Side-chain replacements in a minibinder against a Bacteroidota protein

The target is a carboxypeptidase regulatory-like domain-containing protein from Bacteroidota.

Target sequence: MMNKYAVIFLVTLLPLFSCKKIEGEGGRSTIVGKVFMSDKSGNNQGEYFIPDYDVFIIYGEENDIYDEDMKTNFDGSFEFKNLREGTYTIYSYSEVSTNPSGLEPVFKTVTIGKKETVDIGTIEVSK

Starting binder sequence: SVIKRRVRLQTNIMGIADILIDAILEADPEMPEEKVVEIVSGILEKILKIYLNPDDEDDRKFLARLLAFVEWYTRKKVEKYRQ

Backbone model:
């Protein structure tokens, strides 16, 4: 038996349940990996784990995305610490001539639990 | 905050990209993928420059990165349309 006040109350609660995301900083989980460069640009060709290269993290898979970045270490490694459990998308950029922006993203999506370190392997970029 | 403004802007831009791609492919189903990418990216770059300052390094990085997402999405949508 629903009256108009119960319906109004239920409708006002729907946005609250649909807007919450758990991803982000404030946890104890860590994502690690490396960036591998396949440089075929013609001047300094080579394949190597690239140091000092930008790596980005999206909290989740959807449009509630936060852009946070770091640079890879001398061995090409990166580490995003203090994460809550959830789904994350890690990406870096290839340099391409086929896009007006000059860039093409390379994504890896991972779902992580609490208090764990997850190695997502290698993000392979090129130029 | 800057982060919330950028998330909202990104969401709006990706929605506009979706509309543009659909309209282009409806008008010319055989348009080359590279041309669709060029048109969509070019239009959205002009729109984004209304909200972003090209003299600000952070805005330049955000612009290039968001356009890269748009270009990637555009290619995926065109390829799916032709399957």
């Amino acid at each position: 038996m629903m009256n108009k006040y119960a319906v109004i109350f239920l409708v006002t609660l729907l946005p609250l349940f649909s807007c919450k995301k758990i991803e982000g900083e404030g946890g104890r989980s860590t994502i690690v990996g490396k960036v591998f460069m396949s440089d075929k640009s013609g001047n300094n060709q080579g394949e190597y784990f690239i140091p000092d290269y930008d790596v980005f993290i999206i909290y989740g898979e959807e449009n509630d995305i936060y852009d946070e970045d770091m640079k890879t270490n001398f061995d090409g490694s990166f580490e995003f610490k203090n994460l809550r459990e959830g789904t994350y998308t890690i990406y870096s950029y290839s340099e391409v001539s086929t896009n007006p922006s000059g860039l093409e993203p390379v994504f890896k999506t991972v779902t992580i639990g609490k208090k764990e370190t997850v190695d997502i392997g290698t993000i392979e970029v090129s130029k | 905050s800057v982060i919330k403004r950028r998330v909202r802007l990104q969401t709006n831009i990706m929605g506009i990209a979706d509309i543009l791609i659909d309209a282009i492919l409806e008008a010319d189903p055989e348009m080359p993928e590279e041309k669709v990418v060029e048109i969509v990216s070019g239009i959205l770059e002009k729109i984004l420059k209304i909200y972003l300052n090209p003299d600000d390094e952070d805005d330049r990085k955000f612009l290039a990165r968001l356009l890269a997402f748009v270009e990637w999405y555009t290619r995926k949508k065109v390829e799916k349309y032709r399957q």

Every structure and outcome here is a computed view of the interface, and none is a laboratory measurement.

Candidate 1 is p.Ile3Ala + p.Ala68Glu. Binder Ile3, in helix 1, grazes target Tyr66, while Ala68, in helix 3, rests against target Tyr93 and Leu103. The predicted effect is strongly negative, so the starting design remains the template, the best design so far on which each candidate is built. The variant cannot be placed on the target with confidence. A charged glutamate probably fits poorly against two hydrophobic side chains, although the loss of Ile3 may also contribute.

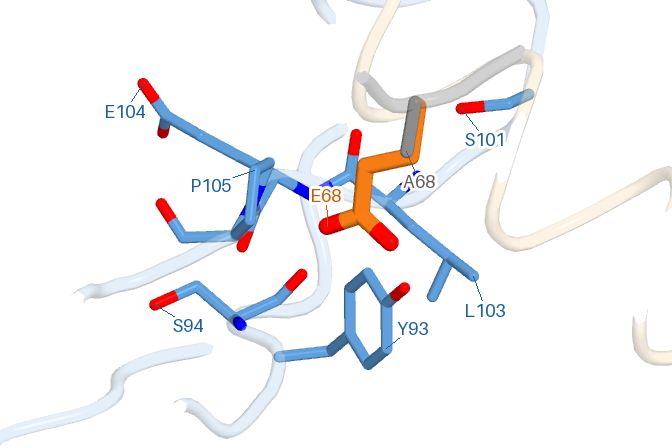
The p.Ala68Glu variant laid onto the template's pose, with the old side chain gray, the new one orange and target residues including Tyr93 and Leu103 blue. Each close-up shows one of several predicted models, with close polar atoms joined by dashes; the text counts only contacts that most of the models share.

Candidate 2 is p.Glu71Leu. In helix 3, binder Glu71 lies along the target loop of Asn99, Pro100 and Ser101, hydrogen bonding to both the backbone and side chain of Ser101. By the score, the candidate is inferior. The binder adopts a different pose, in which Leu71 has no lasting contact with the target. Leucine's side chain cannot accept hydrogen bonds, which suggests that those bonds help position the binder.

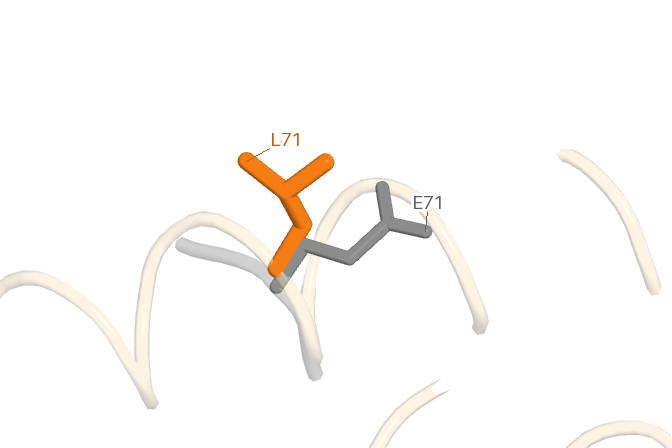
The p.Glu71Leu replacement, with the old binder laid onto the new pose and no target residue near enough to draw.

Candidate 3, p.Glu38Gln + p.Ser41Ala, alters helix 2, where Glu38 brushes target Pro100 and Ser41 sits against it. The predicted effect is neutral, and the template is kept. Both new residues meet Pro100 as before. Elsewhere, binder Phe69 gains contact with target Asn63, and binder Arg75 loses its hydrogen bond to the target Thr98 backbone. The proline ring seems to suit a small neighbor with or without a hydroxyl.

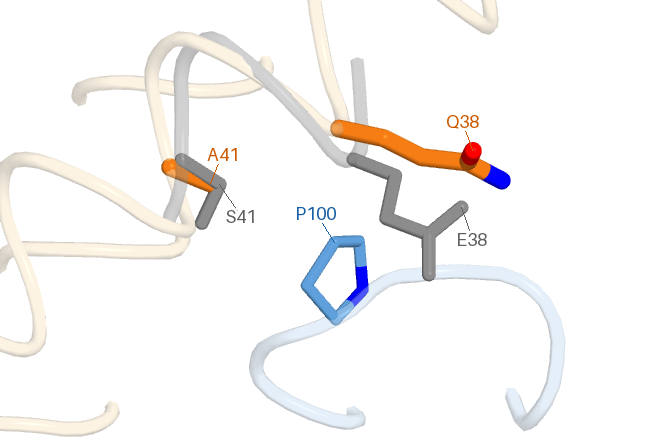
The p.Glu38Gln + p.Ser41Ala replacements beside target Pro100.

Candidate 4 is p.Val37Leu + p.Arg65Ser. Val37, in helix 2, lightly touches target Asn99 and Pro100. Arg65, in helix 3, lies against target Phe56 and Tyr93 and forms a salt bridge with Asp67. This pair is far inferior by the score, and no reliable pose emerges. Serine has neither the length to cover the rings nor the charge to pair with aspartate, a plausible cause that cannot be separated from the change at position 37.

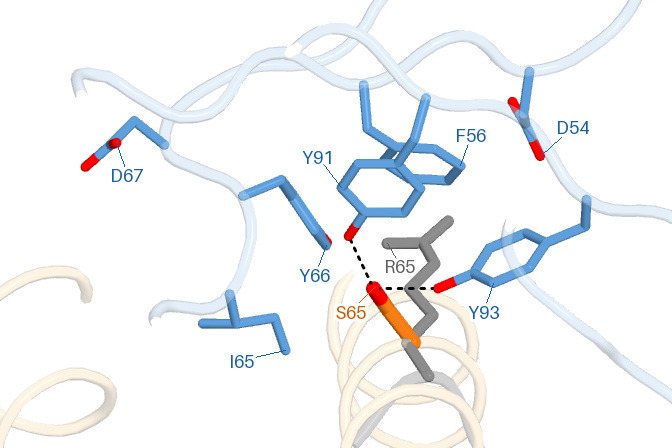
The p.Arg65Ser replacement among target residues including Phe56, Asp67 and Tyr93.

Candidate 5 is p.Glu34His, at a helix 2 position in marginal contact with target Thr98. It comes out about level with the template and is not carried forward. His34 finds no steady partner, so this position probably contributes little to the interface.

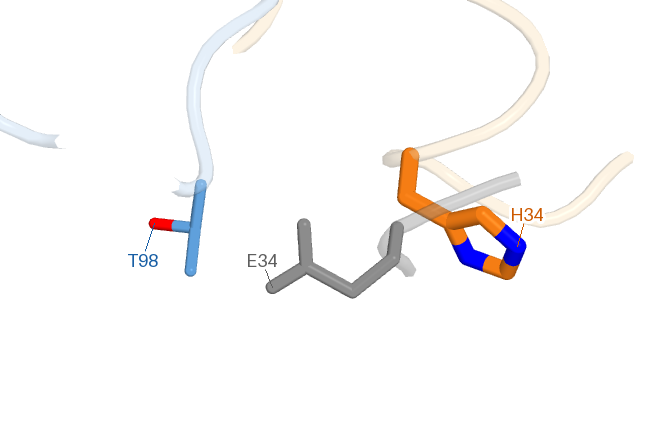
The p.Glu34His replacement near target Thr98.

Candidate 6 is p.Leu67Ile. Binder Leu67, in helix 3, only just reaches target Ser101. Here the predicted effect is negative. Ile67 packs more fully against Ser101, and the binder Arg65 backbone gains a hydrogen bond to target Tyr93. However, binder Ser41 leaves target Pro100, and binder Arg75 loses its bond to the target Thr98 backbone. Branching close to the helix backbone may shift how the binder meets this loop.

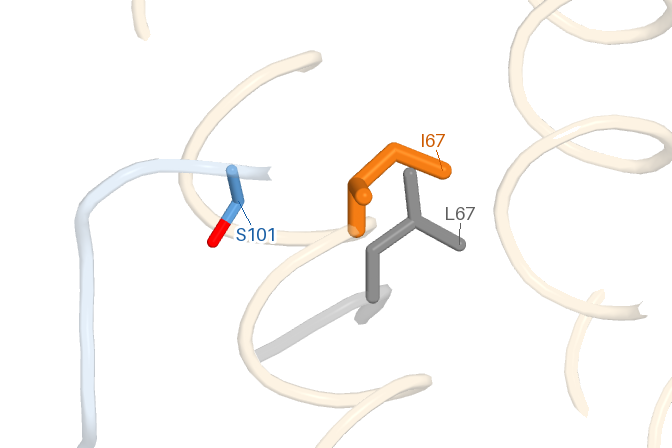
The p.Leu67Ile replacement next to target Ser101.

Candidate 7, p.Glu34Asp + p.Glu71Asp, shortens two binder glutamates: Glu34, at the fringe of target Thr98, and Glu71, which hydrogen bonds to target Ser101. The result is far inferior by the score, with no dependable pose. Both charges are preserved, so reach or helix stability may be responsible, but this pair alone cannot show which position matters.

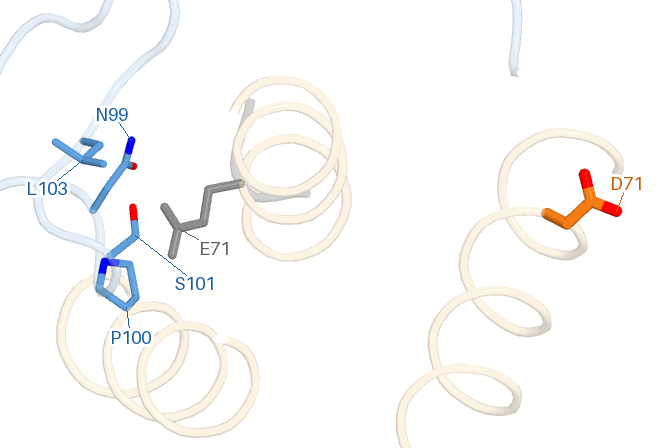
The p.Glu71Asp variant laid onto the template's pose beside target Asn99, Pro100, Ser101 and Leu103.

Candidate 8 is p.Ala64Met + p.Glu71Pro, both in helix 3. Ala64 skims target Ser101 and Leu103, while Glu71 holds the target loop from Asn99 to Ser101. A large negative effect is predicted, and the binder's placement becomes uncertain. Proline removes the carboxylate and tends to disrupt helices, which could explain this, though methionine's bulk may play a part.

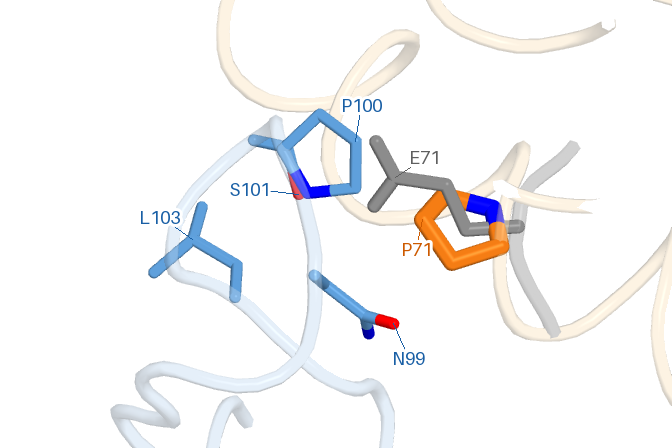
The p.Glu71Pro variant laid onto the template's pose near target Asn99, Pro100, Ser101 and Leu103.

Candidate 9 is p.Phe69Leu. Binder Phe69, in helix 3, contacts a hydrophobic patch of target Ile58, Tyr91, Pro105 and Phe107. The candidate is far superior by the score and becomes the template. Leu69 keeps only Pro105 and Phe107, but contacts appear elsewhere. Binder Gln10 hydrogen bonds to the target Asp64 backbone, and binder Arg65 meets target Asp54 while its backbone bonds to target Tyr93. A smaller side chain that is still hydrophobic probably lets the surrounding binder surface settle closer.

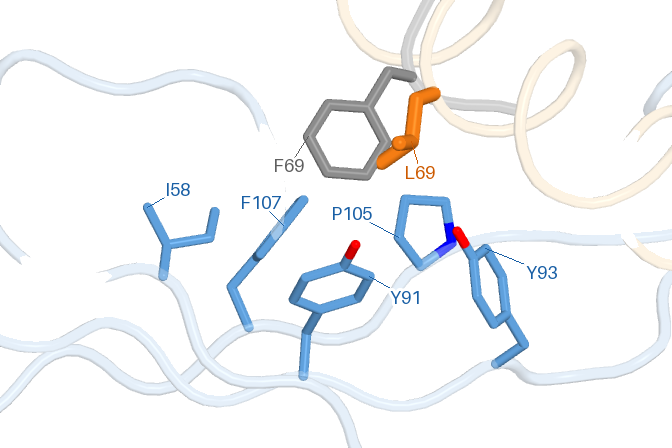
The p.Phe69Leu replacement with target Ile58, Tyr91, Tyr93, Pro105 and Phe107.

Candidate 10, p.Ala68Gly, removes the binder methyl group that nestles against target Tyr93 and Leu103. Relative to the new template, the predicted effect is strongly negative. Gly68 makes no consistent contact, and binder Arg65 no longer packs against target Asp54. The methyl likely fills a small hydrophobic space, and glycine may also loosen helix 3.

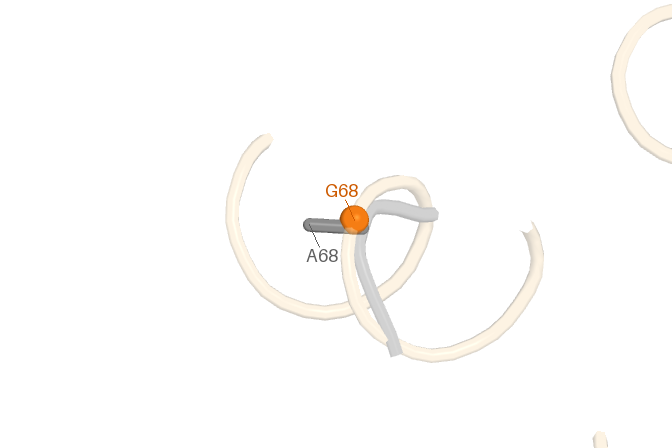
The p.Ala68Gly replacement, with the old binder laid onto the new pose and no target residue within drawing distance.

Candidate 11 is p.Glu71Asp alone, replacing the glutamate that lies against target Asn99, Pro100 and Ser101. By the score it is far inferior. Asp71 retains the hydrogen bonds to Ser101 and the contacts with Asn99 and Pro100, losing only its packing against Ser101. That small difference does not fully explain the drop; perhaps the shorter side chain makes the same bonds with poorer geometry.

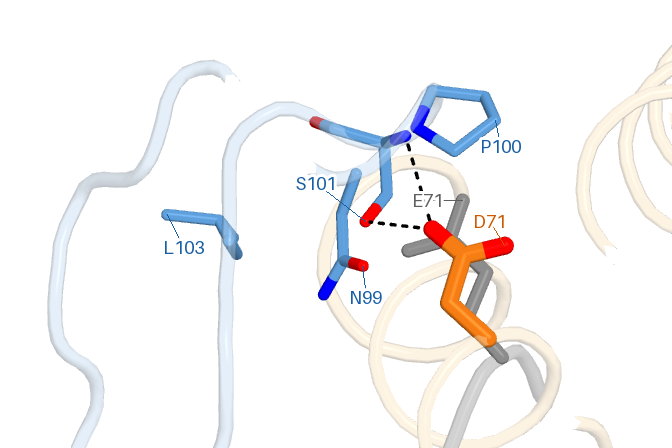
The p.Glu71Asp replacement facing target Asn99, Pro100, Ser101 and Leu103.

Candidate 12 is p.Val7Lys + p.Gln10Met, in helix 1. Both old residues touch target Ile65, and Gln10 also hydrogen bonds to the target Asp64 backbone. The predicted effect is positive, and both replacements join Leu69 in the template. Lys7 and Met10 each cover target Ile65 and Tyr66, and Lys7 bonds to the target Asp67 backbone, while the Asp64 bond is lost. Binder Leu69 trades target Phe107 for Tyr91. Long, flexible side chains seem to suit this target strand, though neither replacement can be credited separately.

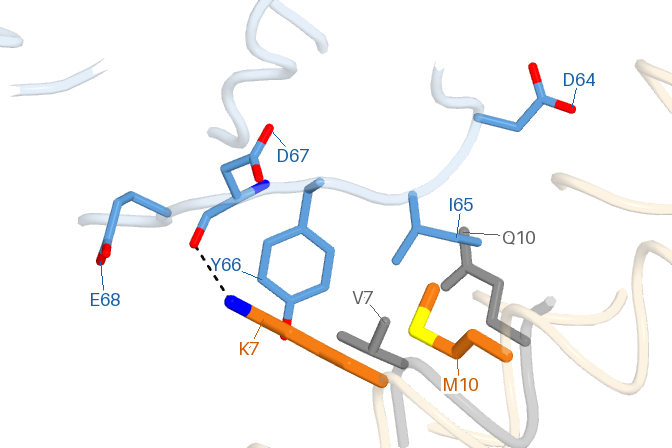
The p.Val7Lys + p.Gln10Met replacements along target Asp64, Ile65, Tyr66, Asp67 and Glu68.

Candidate 13 is p.Thr11Trp + p.Leu69Gln. Thr11, in helix 1, makes glancing contact with target Ile65, and Leu69 rests on target Tyr91 and Pro105. The pair proves far inferior by the score. Trp11 packs against Ile65, while Gln69 leaves the hydrophobic patch and hydrogen bonds to the target Asp64 backbone. Losing nonpolar packing at position 69 is a likely cost, but the bulky tryptophan could also interfere.

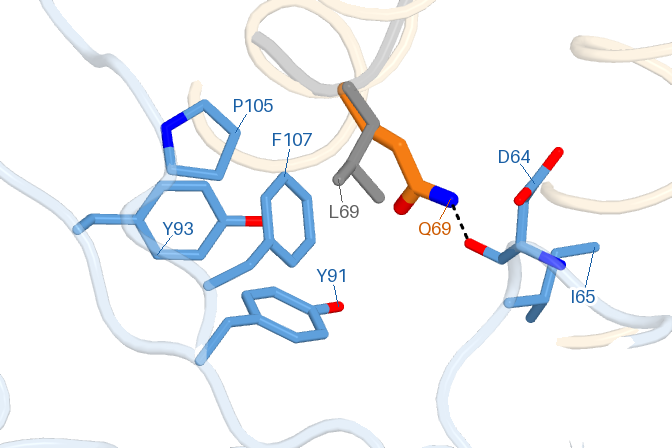
The p.Leu69Gln replacement among target residues including Asp64, Tyr91 and Pro105.

Candidate 14, p.Glu71Lys, reverses the charge of the binder residue bonded to target Ser101. Its predicted effect is strongly negative. Lys71 has no stable contact, binder Ser41 parts from target Pro100, and binder Arg75 loses its hydrogen bond to target Asn99, although binder Arg65 picks up target Leu103. Lysine's charged amine cannot accept hydrogen bonds, and losing that anchor apparently loosens the hold on the whole loop.

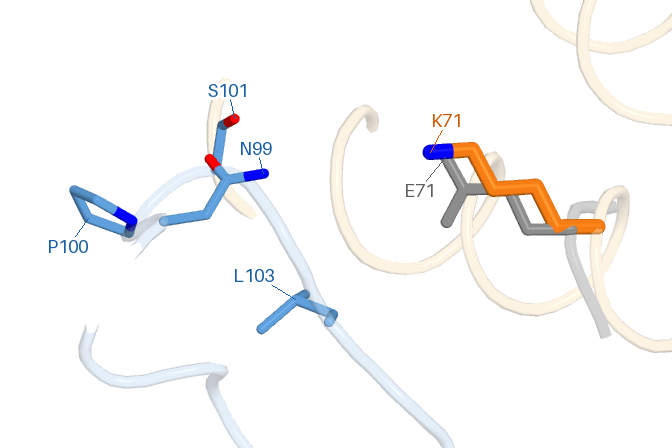
The p.Glu71Lys replacement with target Asn99, Pro100, Ser101 and Leu103.

Candidate 15 is p.Ala64Leu + p.Trp72Tyr, both in helix 3. In the template, Ala64 contacts target Leu103, and Trp72 lies over target Pro105 and Phe107. The score is essentially unchanged, so the template stays. Leu64 now meets target Ser101, and Tyr72 keeps the tryptophan's partners. Either aromatic ring seems able to cover this patch.

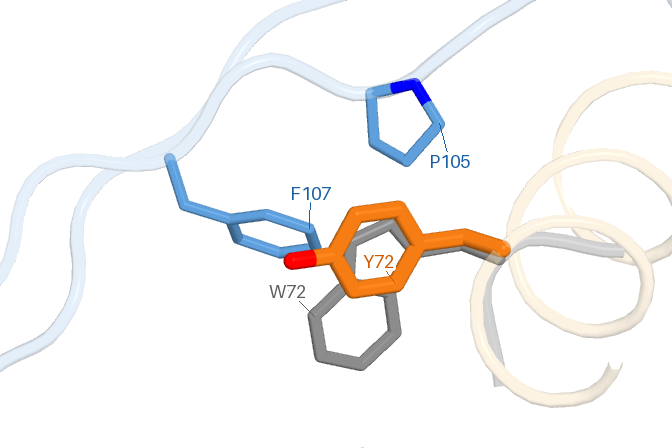
The p.Trp72Tyr replacement against target Pro105 and Phe107.

Candidate 16 is p.Glu34Asp alone, at the binder position that grazes target Thr98. The predicted effect is neutral, and the replacement is not kept. Asp34 has no persistent contact, while binder Lys7 adds packing with target Asp67 and binder Leu69 regains target Phe107. This tolerance, though seen on a later template, points to p.Glu71Asp as the main liability in candidate 7.

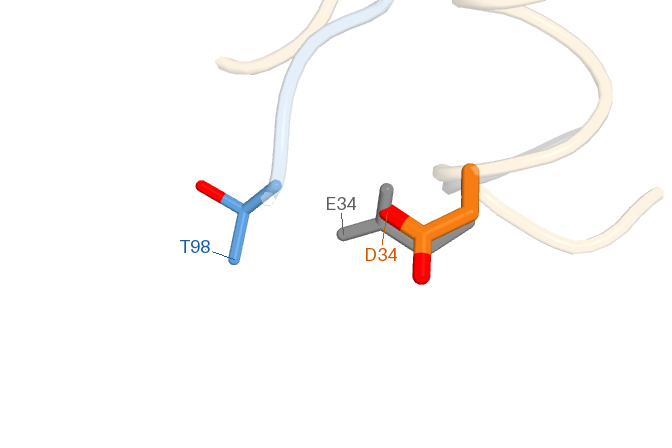
The p.Glu34Asp replacement near target Thr98.

Candidate 17 is p.Arg65Val + p.Leu67Tyr. Binder Arg65 spans target Asp54, Phe56 and Tyr93, with a salt bridge to Asp54 and a hydrogen bond from its backbone to Tyr93. Binder Leu67 brushes target Ser101. The candidate is far inferior by the score and yields no trustworthy pose. Valine, like serine earlier, lacks arginine's reach and charge, a likely cause, although both candidates also carry a second replacement.

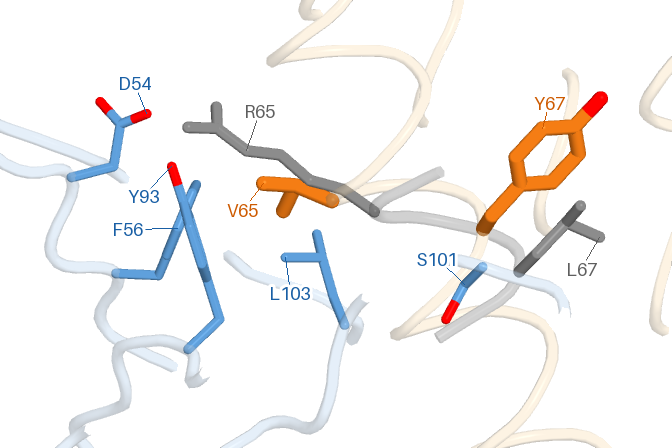
The p.Arg65Val + p.Leu67Tyr replacements with target Asp54, Phe56, Tyr93, Ser101 and Leu103.

The best design overall is candidate 12, which differs from the start by p.Val7Lys + p.Gln10Met + p.Phe69Leu. It is far superior to the starting design by the score, and its interface is predicted with confidence.

Final binder sequence: SVIKRRKRLMTNIMGIADILIDAILEADPEMPEEKVVEIVSGILEKILKIYLNPDDEDDRKFLARLLALVEWYTRKKVEKYRQ

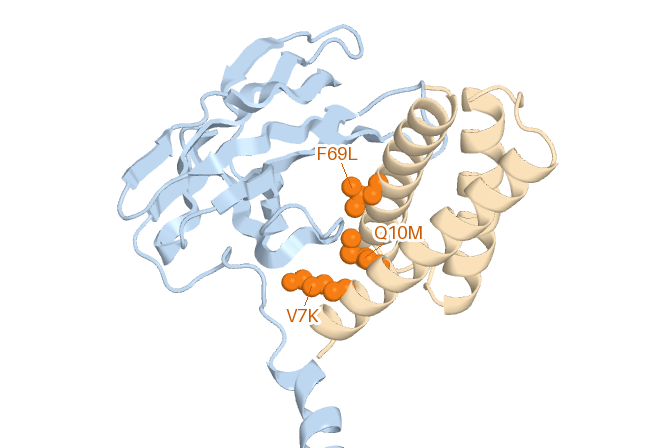
The whole final complex, with the target pale blue, the binder pale orange and the side chains that differ from the start as orange spheres.

The predictions favor an interface carried by binder helix 3. At position 71 they favor glutamate, bonded to target Ser101, over leucine, lysine and even aspartate. Position 68 does best with alanine against target Tyr93 and Leu103, and position 69 with a medium-sized hydrophobic residue, leucine, against target Tyr91 and Pro105. Arginine at 65 appears to suit the acidic and aromatic surface of target Asp54, Phe56 and Tyr93, though it is never replaced alone. Position 72 accepts tryptophan or tyrosine over target Pro105 and Phe107.

Around this core, the predictions favor Lys7 and Met10 together on target Ile65 and Tyr66, and the best design keeps a small residue at 41 on target Pro100 and Arg75 bonded to target Asn99. Binder positions 34 and 38 appear tolerant. The changes to avoid are any of those tried at Glu71, glycine at 68 and isoleucine at 67. On the weaker evidence of paired replacements, the predictions also disfavor a charge at 68, a polar residue at 69 and a short side chain at 65.